# Tuning a nanobody against an HPt domain-containing protein

The target, an HPt domain-containing protein from Alphaproteobacteria: MIPDLSRIEWMPSPPLVPDDGPISLDLLRRMTLGDSELEREVLAMFSSQAVRLLERLQVLPEDAASVAHTLKGSARAVGALDVADAAEGLEMALRAGDPSDALAWLGTAVAQARAAISDMLGAA

The starting nanobody (VHH): QLQLVESGGGLVQAGGSLRLSCTASGSARLMGWFRQGPGKEREFVAVISTRTGYTYYVDSVKGRFTISRDNAKNTLYLQMNSLKSEDTAVYYCAAIDVGGDDFDYWGKGTRVTVSS

Here is the predicted structure of the unmutated complex.
């Protein structure tokens, strides 16, 4: 009996889309016109902003949808497309019911993006 | 240019089950199901990230509906169990493509009618 969910989990599925990891290098380079110093600056700013906005979202403020929308836009600008997709999911959840799972998804996406940025910046 | 074609809709008794399919002509980052009931606005039902596999559901369908995908066939599914009359709607497949920002690609929809 194939396919087997455990086999899929043991072997990461090939992505349907090009996979630069949590940060799309193609998008980042297009936005910064290949300026590596600018790339480092925007990545550092996004990493700091993402954790700050995520912390605000944990208390579900009255403007939570606006905060999620801002994070989505910022994530797109630096090529953090997993964060952008999770922020989209949170915007939908805020209209549809309990946002808890969407917040957890966003938290994971932000953590993974920040780890990738830390590696790219070499700051460990 | 991403094309989405739904199928699997129909008439079903309350308590019954139905499986919807959506075949995509290309790659997407986020795929999902939305529905529009009579006299209502279109609402979110379920979404899946094609890269990470994370899923998310509207509260009213949690535990009854399951979204999944077959990566090799570029096909999205919605398994609907324990159907209620409130689930009567046109169900739409929607997607954010690889380079996209929003759900810009939509199928024509498939009708689901749940009778008492």
């Amino acid at each position: 009996m194939i396919p087997d969910l455990s086999r899929i989990e043991w072997m990461p599925s090939p992505p349907l889309v090009p996979d630069d990891g949590p940060i799309s290098l193609d998008l980042l380079r297009r936005m910064t016109l290949g300026d590596s110093e600018l790339e480092r600056e925007v990545l550092a700013m996004f990493s700091s902003q993402a954790v700050r906005l995520l912390e605000r979202l944990q208390v579900l403020p009255e403007d939570a949808a606006s905060v999620a929308h801002t994070l989505k836009g910022s994530a797109r600008a630096v090529g953090a497309l997993d964060v952008a997709d999770a922020a989209e999911g949170l915007e939908m959840a805020l209209r549809a019911g309990d946002p808890s799972d969407a917040l957890a998804w966003l938290g994971t996406a932000v953590a993974q993006a920040r780890a990738a940025i830390s590696d790219m910046l070499g700051a460990a | 240019q991403l094309q989405l074609v739904e199928s699997g809709g129909g008439l079903v008794q309350a308590g019954g089950s139905l499986r919807l399919s959506c075949t995509a002509s290309g790659s997407a980052r986020l795929m999902g199901w939305f529905r529009q009931g009579p006299g209502k606005e279109r609402e979110f039902v379920a979404v899946i990230s094609t890269r990470t596999g994370y899923t998310y559901y509207v509260d009213s369908v949690k535990g009854r509906f399951t979204i999944s995908r077959d990566n090799a066939k570029n096909t999205l599914y919605l398994q609907m169990n324990s159907l209620k009359s409130e689930d009567t709607a046109v169900y739409y497949c929607a997607a954010i493509d690889v380079g996209g920002d929003d759900f810009d690609y939509w199928g024509k929809g498939t009708r689901v009618t749940v009778s008492s």

The target site is mostly helical, with acidic D82, D85 and E88, basic K72 and R76, and hydrophobic M92 and W105. Loops, including the stretch around P18, complete it. Numbering is sequential along each chain and follows no antibody scheme. All structures and binding outcomes here are computed, not measured.

## I96→N

What happens when binder I96 becomes asparagine?

Prediction: The mutant is a better predicted binder and becomes the best design so far. The starting nanobody has no reliable placement, whereas N96 hydrogen-bonds to target E88. An amide plausibly suits this acidic neighbour better than a hydrocarbon does.

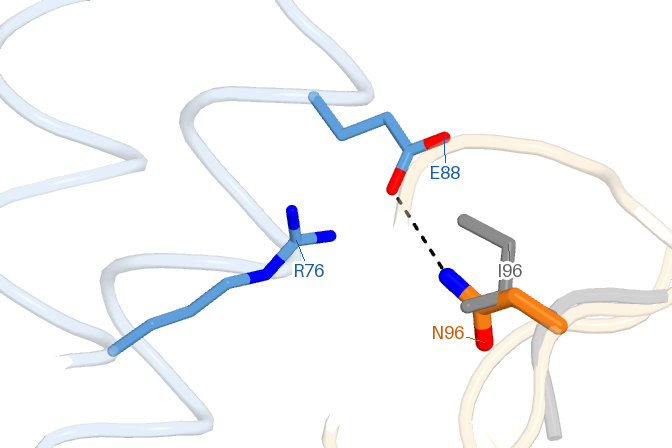
I96→N, with the old side chain gray, the new one orange, and target R76 and E88 blue. These views use one predicted model apiece and draw its polar contacts as dashes; only those that persist from model to model count as bonds in the text.

## S49→G

How does removing the side chain of binder S49 affect the design?

Prediction: It outperforms in silico by a wide margin, and G49 is kept. S49 rests against target W105, while glycine makes no lasting contact. The binder shifts: its L30 leaves target W105, its T52 and Y54 meet target D82 and A86, and its T55 backbone hydrogen-bonds to W105. Losing the side chain may allow a better seating.

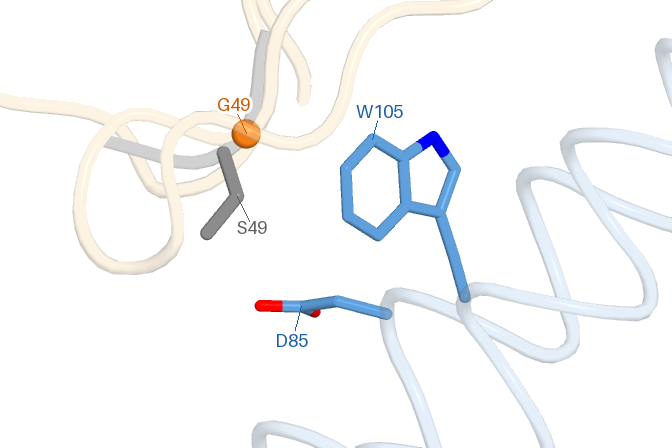
S49→G with target D85 and W105.

## G99→S

Does serine at binder position 99 make a difference?

Prediction: Predicted binding is about the same, so G99 stays. Glycine only grazes target R76 and serine has no steady partner, so little seems to be at stake.

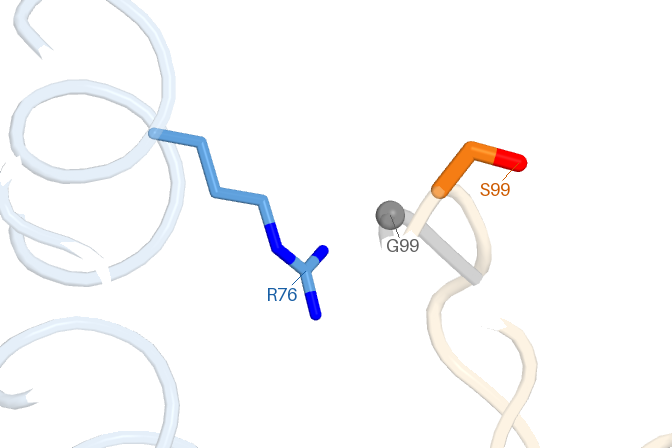
G99→S with target R76.

## R29→Y, R51→N, Y54→A

What follows from replacing these two binder arginines and a tyrosine?

Prediction: This is a far poorer predicted binder, with no reliable placement. Beforehand, R29 forms salt bridges with target D82 and D85, R51 pairs with D82, and Y54 lies against target A86 and W105. Lost charge, lost aromatic surface or both could be responsible.

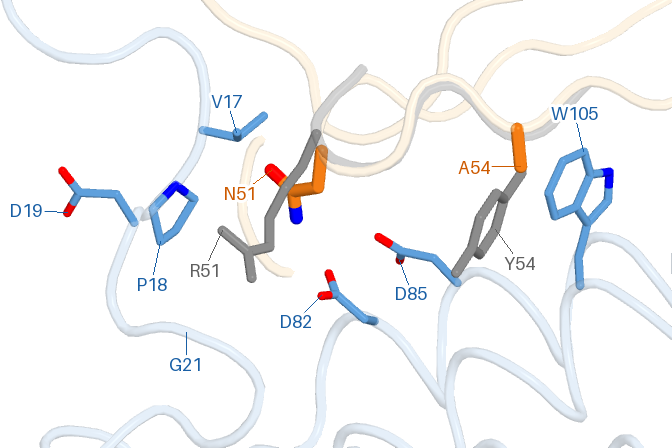
Y54→A and R51→N with target D82, D85 and W105.

## S27→E, R29→T, N96→K

How does the binder respond to this redistribution of charge?

Prediction: It underperforms heavily in silico and cannot be docked with confidence. S27 has no steady contact to lose, but threonine cannot reproduce the salt bridges of R29, and lysine replaces the amide bonded to target E88. The effects cannot be separated.

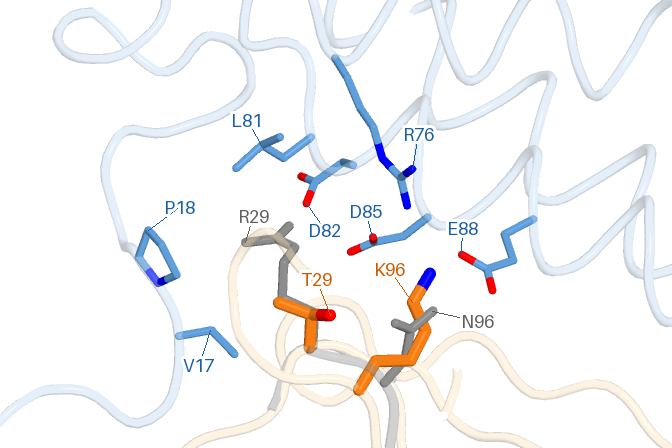
R29→T and N96→K with target D82, D85 and E88.

## R29→L, G100→D, D101→F

What if two charged binder residues turn hydrophobic and a glycine turns acidic?

Prediction: A much poorer predicted binder results, its position uncertain. The mutations remove the charges pairing R29 with target D82 and D85, and binder D101 with target K72. Aspartate might also disturb the backbone hydrogen bond from G100 to target R76.

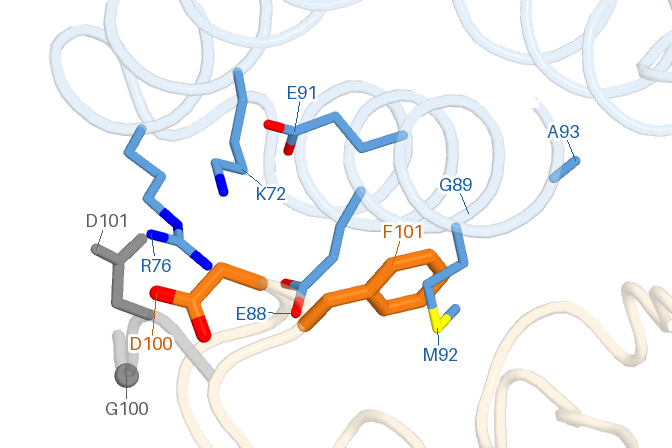
D101→F and G100→D with target K72, R76 and E88.

## Y54→L, G99→S, D101→F

How do leucine, serine and phenylalanine fare together?

Prediction: The mutant strongly underperforms in silico and has no dependable pose. G99→S is neutral alone, so suspicion falls on losing the Y54 ring against target W105, the binder D101 salt bridge to target K72, or both.

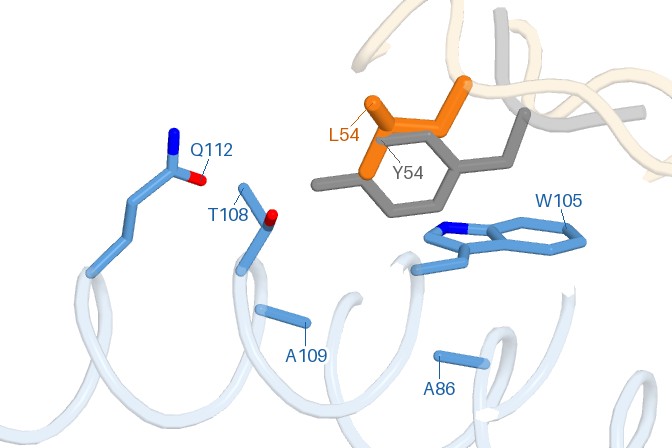
Y54→L with target A86, W105 and T108.

## V47→L, T52→N, N96→Y

What do these three binder substitutions do?

Prediction: They give a far poorer predicted binder. L47 still touches target M92, and Y96 lies against target E88 while hydrogen-bonding to target R76. However, N52 only brushes target D82, and the binder T55 backbone loses its bond to target W105. The new contacts apparently do not offset the losses.

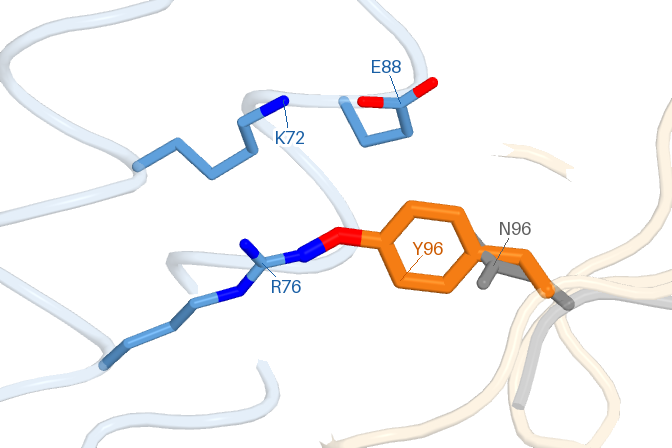
N96→Y with target K72, R76 and E88.

## G49→S, N96→I, D97→E

What happens when both earlier mutations are reversed and binder D97 is lengthened?

Prediction: The mutant greatly underperforms in silico. Like the starting nanobody, it lacks a reliable placement. D97 has no steady contact, so the reversals are the likelier cause: they restore the side chain at 49 and remove the amide bonded to target E88.

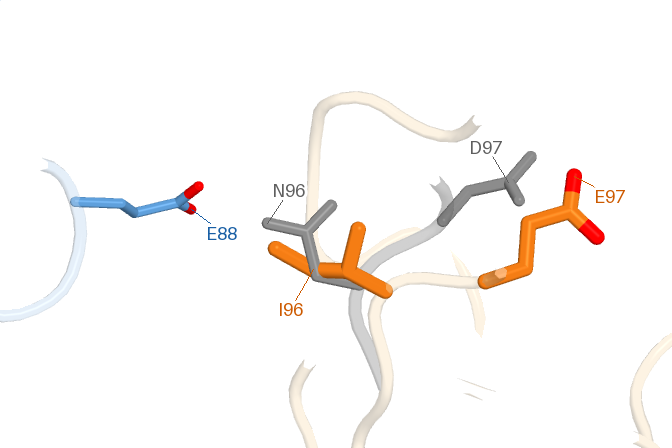
N96→I and D97→E with target E88.

## N96→I

And if only binder position 96 reverts?

Prediction: This is a poorer predicted binder, so N96 stays. Isoleucine scarcely reaches target E88, and its side chain cannot hydrogen-bond. The links from binder R29 to target D82 and binder G100 to target R76 also go. A pose survives, suggesting that G49 helps seat the binder even without N96.

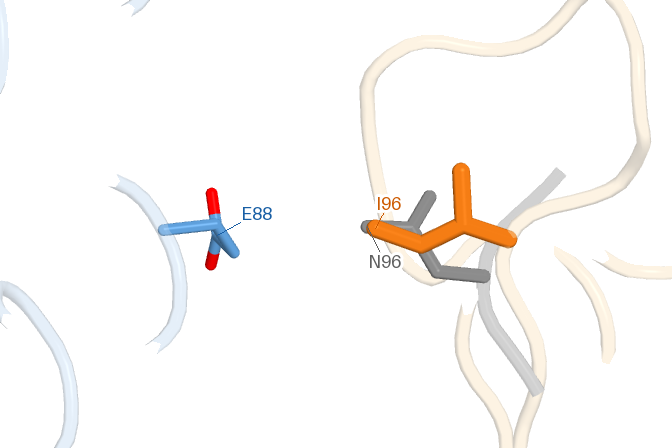
N96→I with target E88.

## L30→N, R51→N, G100→Y

How does the binder take two asparagines and a tyrosine?

Prediction: It becomes a much poorer predicted binder with no trustworthy pose. Beforehand, L30 sits against target D85 and E88, R51 pairs with target D82, and the G100 backbone bonds to target R76. Changed packing, lost charge or added bulk could each contribute.

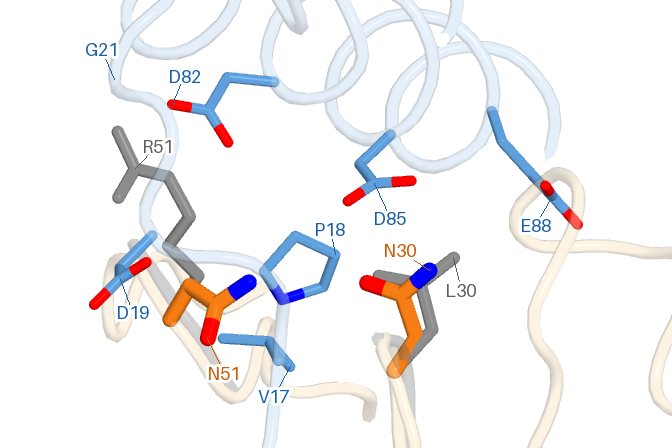
R51→N and L30→N with target D82, D85 and E88.

## Y54→R

What is the effect of arginine at binder position 54?

Prediction: The mutant underperforms sharply in silico, and its placement becomes uncertain. Tyrosine covers target A86 and W105, a nonpolar patch that probably suits a ring better than a flexible, charged chain.

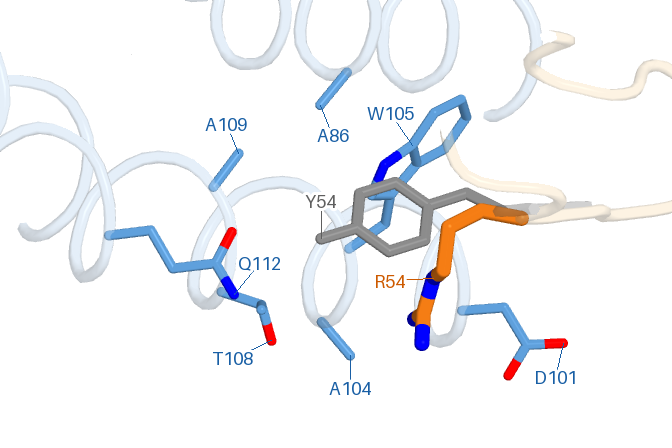
Y54→R with target A86, W105 and T108.

## D102→E

Does lengthening binder D102 matter?

Prediction: The two designs perform about equally in silico, and D102 stays. Either acid only skims target E88, which may explain the indifference.

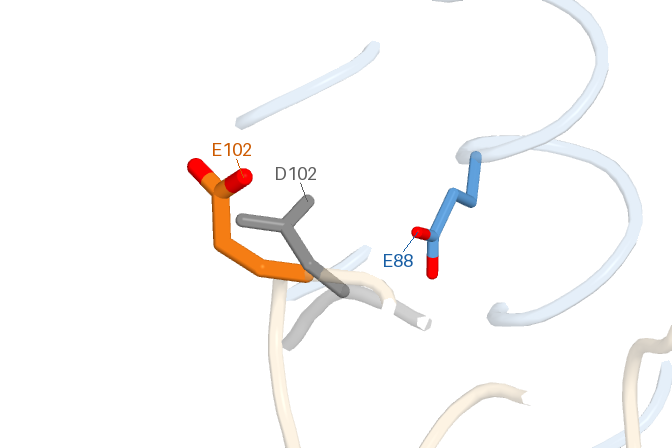
D102→E with target E88.

## R29→Y

What does tyrosine at binder position 29 do by itself?

Prediction: It makes a far poorer predicted binder, without a dependable pose. Arginine lies against target L81 and D85 and forms salt bridges with D82 and D85. Tyrosine offers bulk but no positive charge, which this acidic patch appears to need.

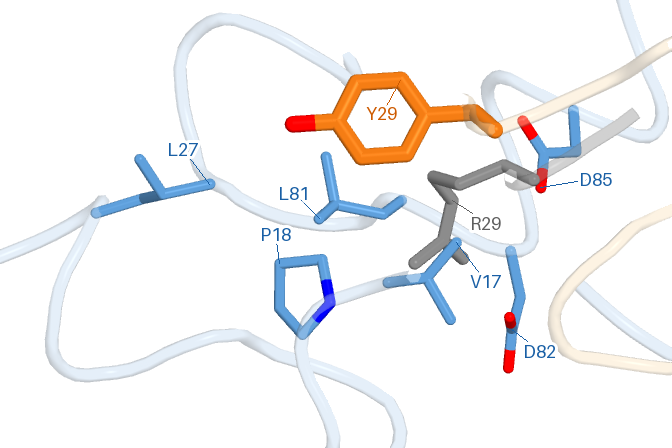
R29→Y with target L81, D82 and D85.

## T50→V, D97→P, V98→T

How do valine, proline and threonine fare at these binder positions?

Prediction: The mutant outperforms the best design so far in silico, and all three mutations carry forward. None of the old residues has a steady contact. Now V50 nestles against target V17 and P18, a hydrophobic match, and the T98 backbone bonds to target R76, while P97 has no steady partner.

Binder R29 and R51 also reach target P18, and R29 adds a salt bridge to target D20. The hydrogen bonds from binder N96 to target E88 and binder G100 to target R76 disappear. Engaging the target loop may explain the gain, but no single mutation can be credited.

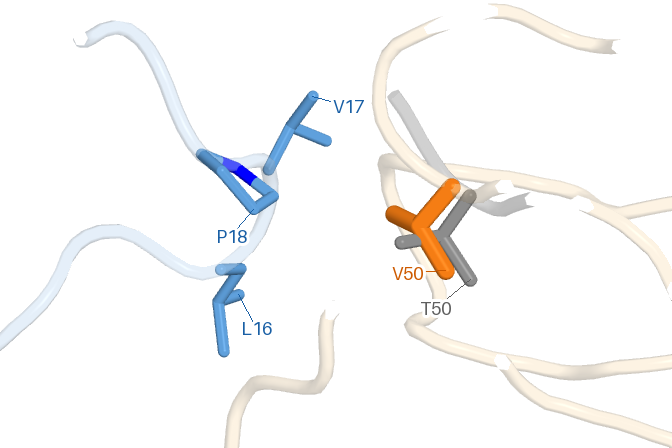
T50→V with target L16, V17 and P18.

## D101→E

What changes when binder D101 becomes glutamate?

Prediction: It is a comparable predicted binder, so D101 stays. Both acids pair with target K72. Glutamate avoids a close approach to like-charged target E88, but binder D59 stops packing against target D98, perhaps cancelling any benefit.

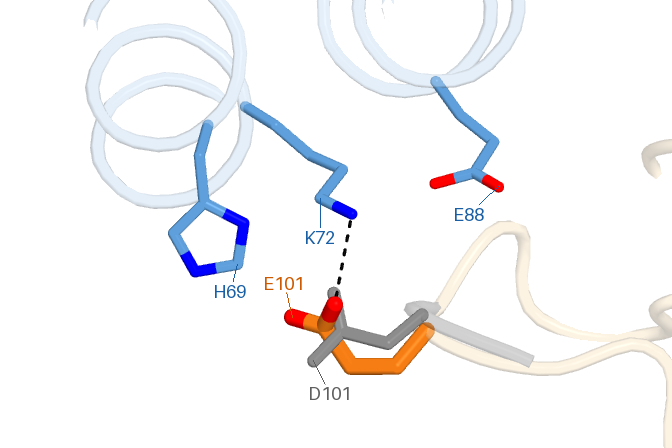
D101→E with target H69, K72 and E88.

## G26→F, R29→Y, D101→Q

What comes of giving the binder two aromatic rings and an amide?

Prediction: The mutant underperforms severely in silico and cannot be placed reliably. G26 only grazes target L16, but the other two mutations remove the charges that pair with target D20, D82, D85 and K72. R29→Y, harmful alone earlier, may be enough to explain this.

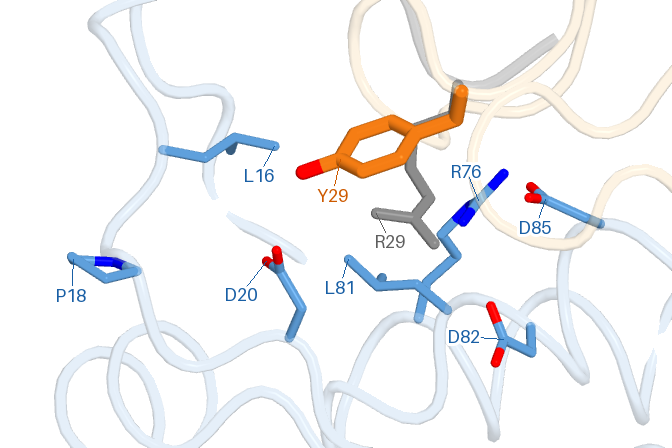
R29→Y with target D20, D82 and D85.

## Y54→L

How does leucine alone compare with binder Y54?

Prediction: The mutant is a much poorer predicted binder. Tyrosine spans target A86, W105 and T108, whereas leucine keeps only W105. Despite new contacts elsewhere, binder T55 loses its bond to W105 and binder R29 its salt bridge to target D20. Hydrophobicity seems insufficient without the ring's breadth.

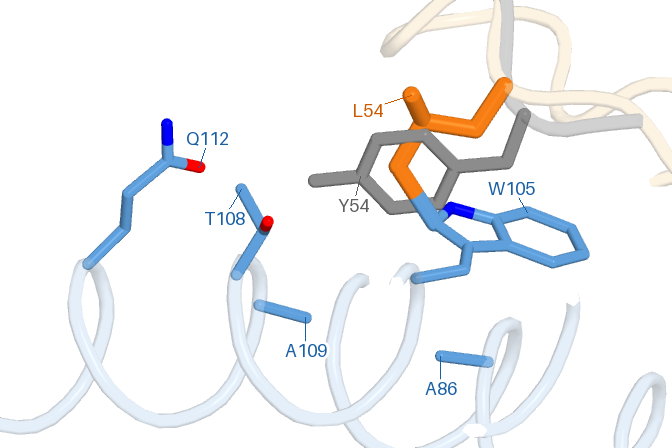
Y54→L with target A86, W105 and T108.

## R29→P

What does proline do at binder position 29?

Prediction: It underperforms in silico by a large margin, leaving no convincing pose. Proline has neither the reach nor the charge to pair with target D20, D82 and D85, and it may also distort the binder loop.

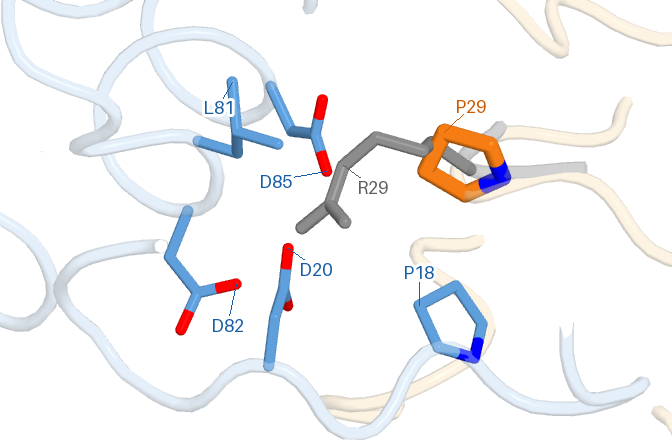
R29→P with target D20, D82 and D85.

## The best design overall

The best design carries S49→G, T50→V, I96→N, D97→P and V98→T. It is a far better predicted binder than the start, with a confidently modelled interface.

Its sequence: QLQLVESGGGLVQAGGSLRLSCTASGSARLMGWFRQGPGKEREFVAVIGVRTGYTYYVDSVKGRFTISRDNAKNTLYLQMNSLKSEDTAVYYCAANPTGGDDFDYWGKGTRVTVSS

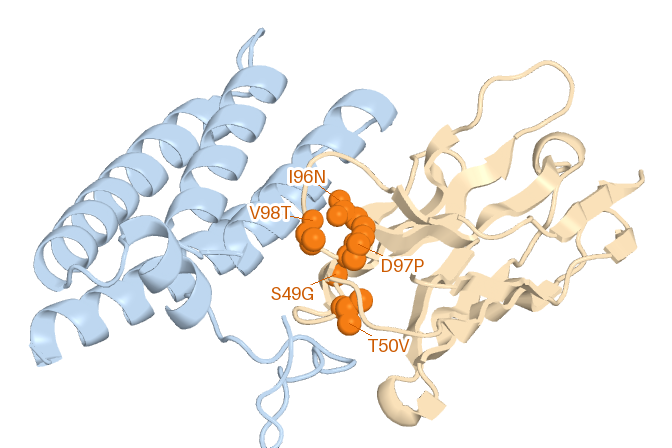
The whole complex, with the target pale blue, the binder pale orange and the side chains that differ from the start as orange spheres.

## What this target wants from a binder

The predictions most clearly favor arginine at binder position 29, facing target D20, D82 and D85, and tyrosine at 54, covering target A86, W105 and T108. Glycine is strongly favored over serine at 49, apparently for how it seats the binder.

Supporting salt bridges join binder R51 to target D82 and either acid at binder 101 to target K72, although neither charge is removed in isolation. Asparagine is favored over isoleucine at binder 96, even though its bond to target E88 is absent from the final model. Binder V50, P97 and T98 are favored as a group.

The predictions argue against tyrosine or proline at binder 29, against arginine or leucine at 54, and against stripping several paired charges at once. Small changes at the binder's lightly engaged positions, such as G99→S and D102→E, make little computed difference.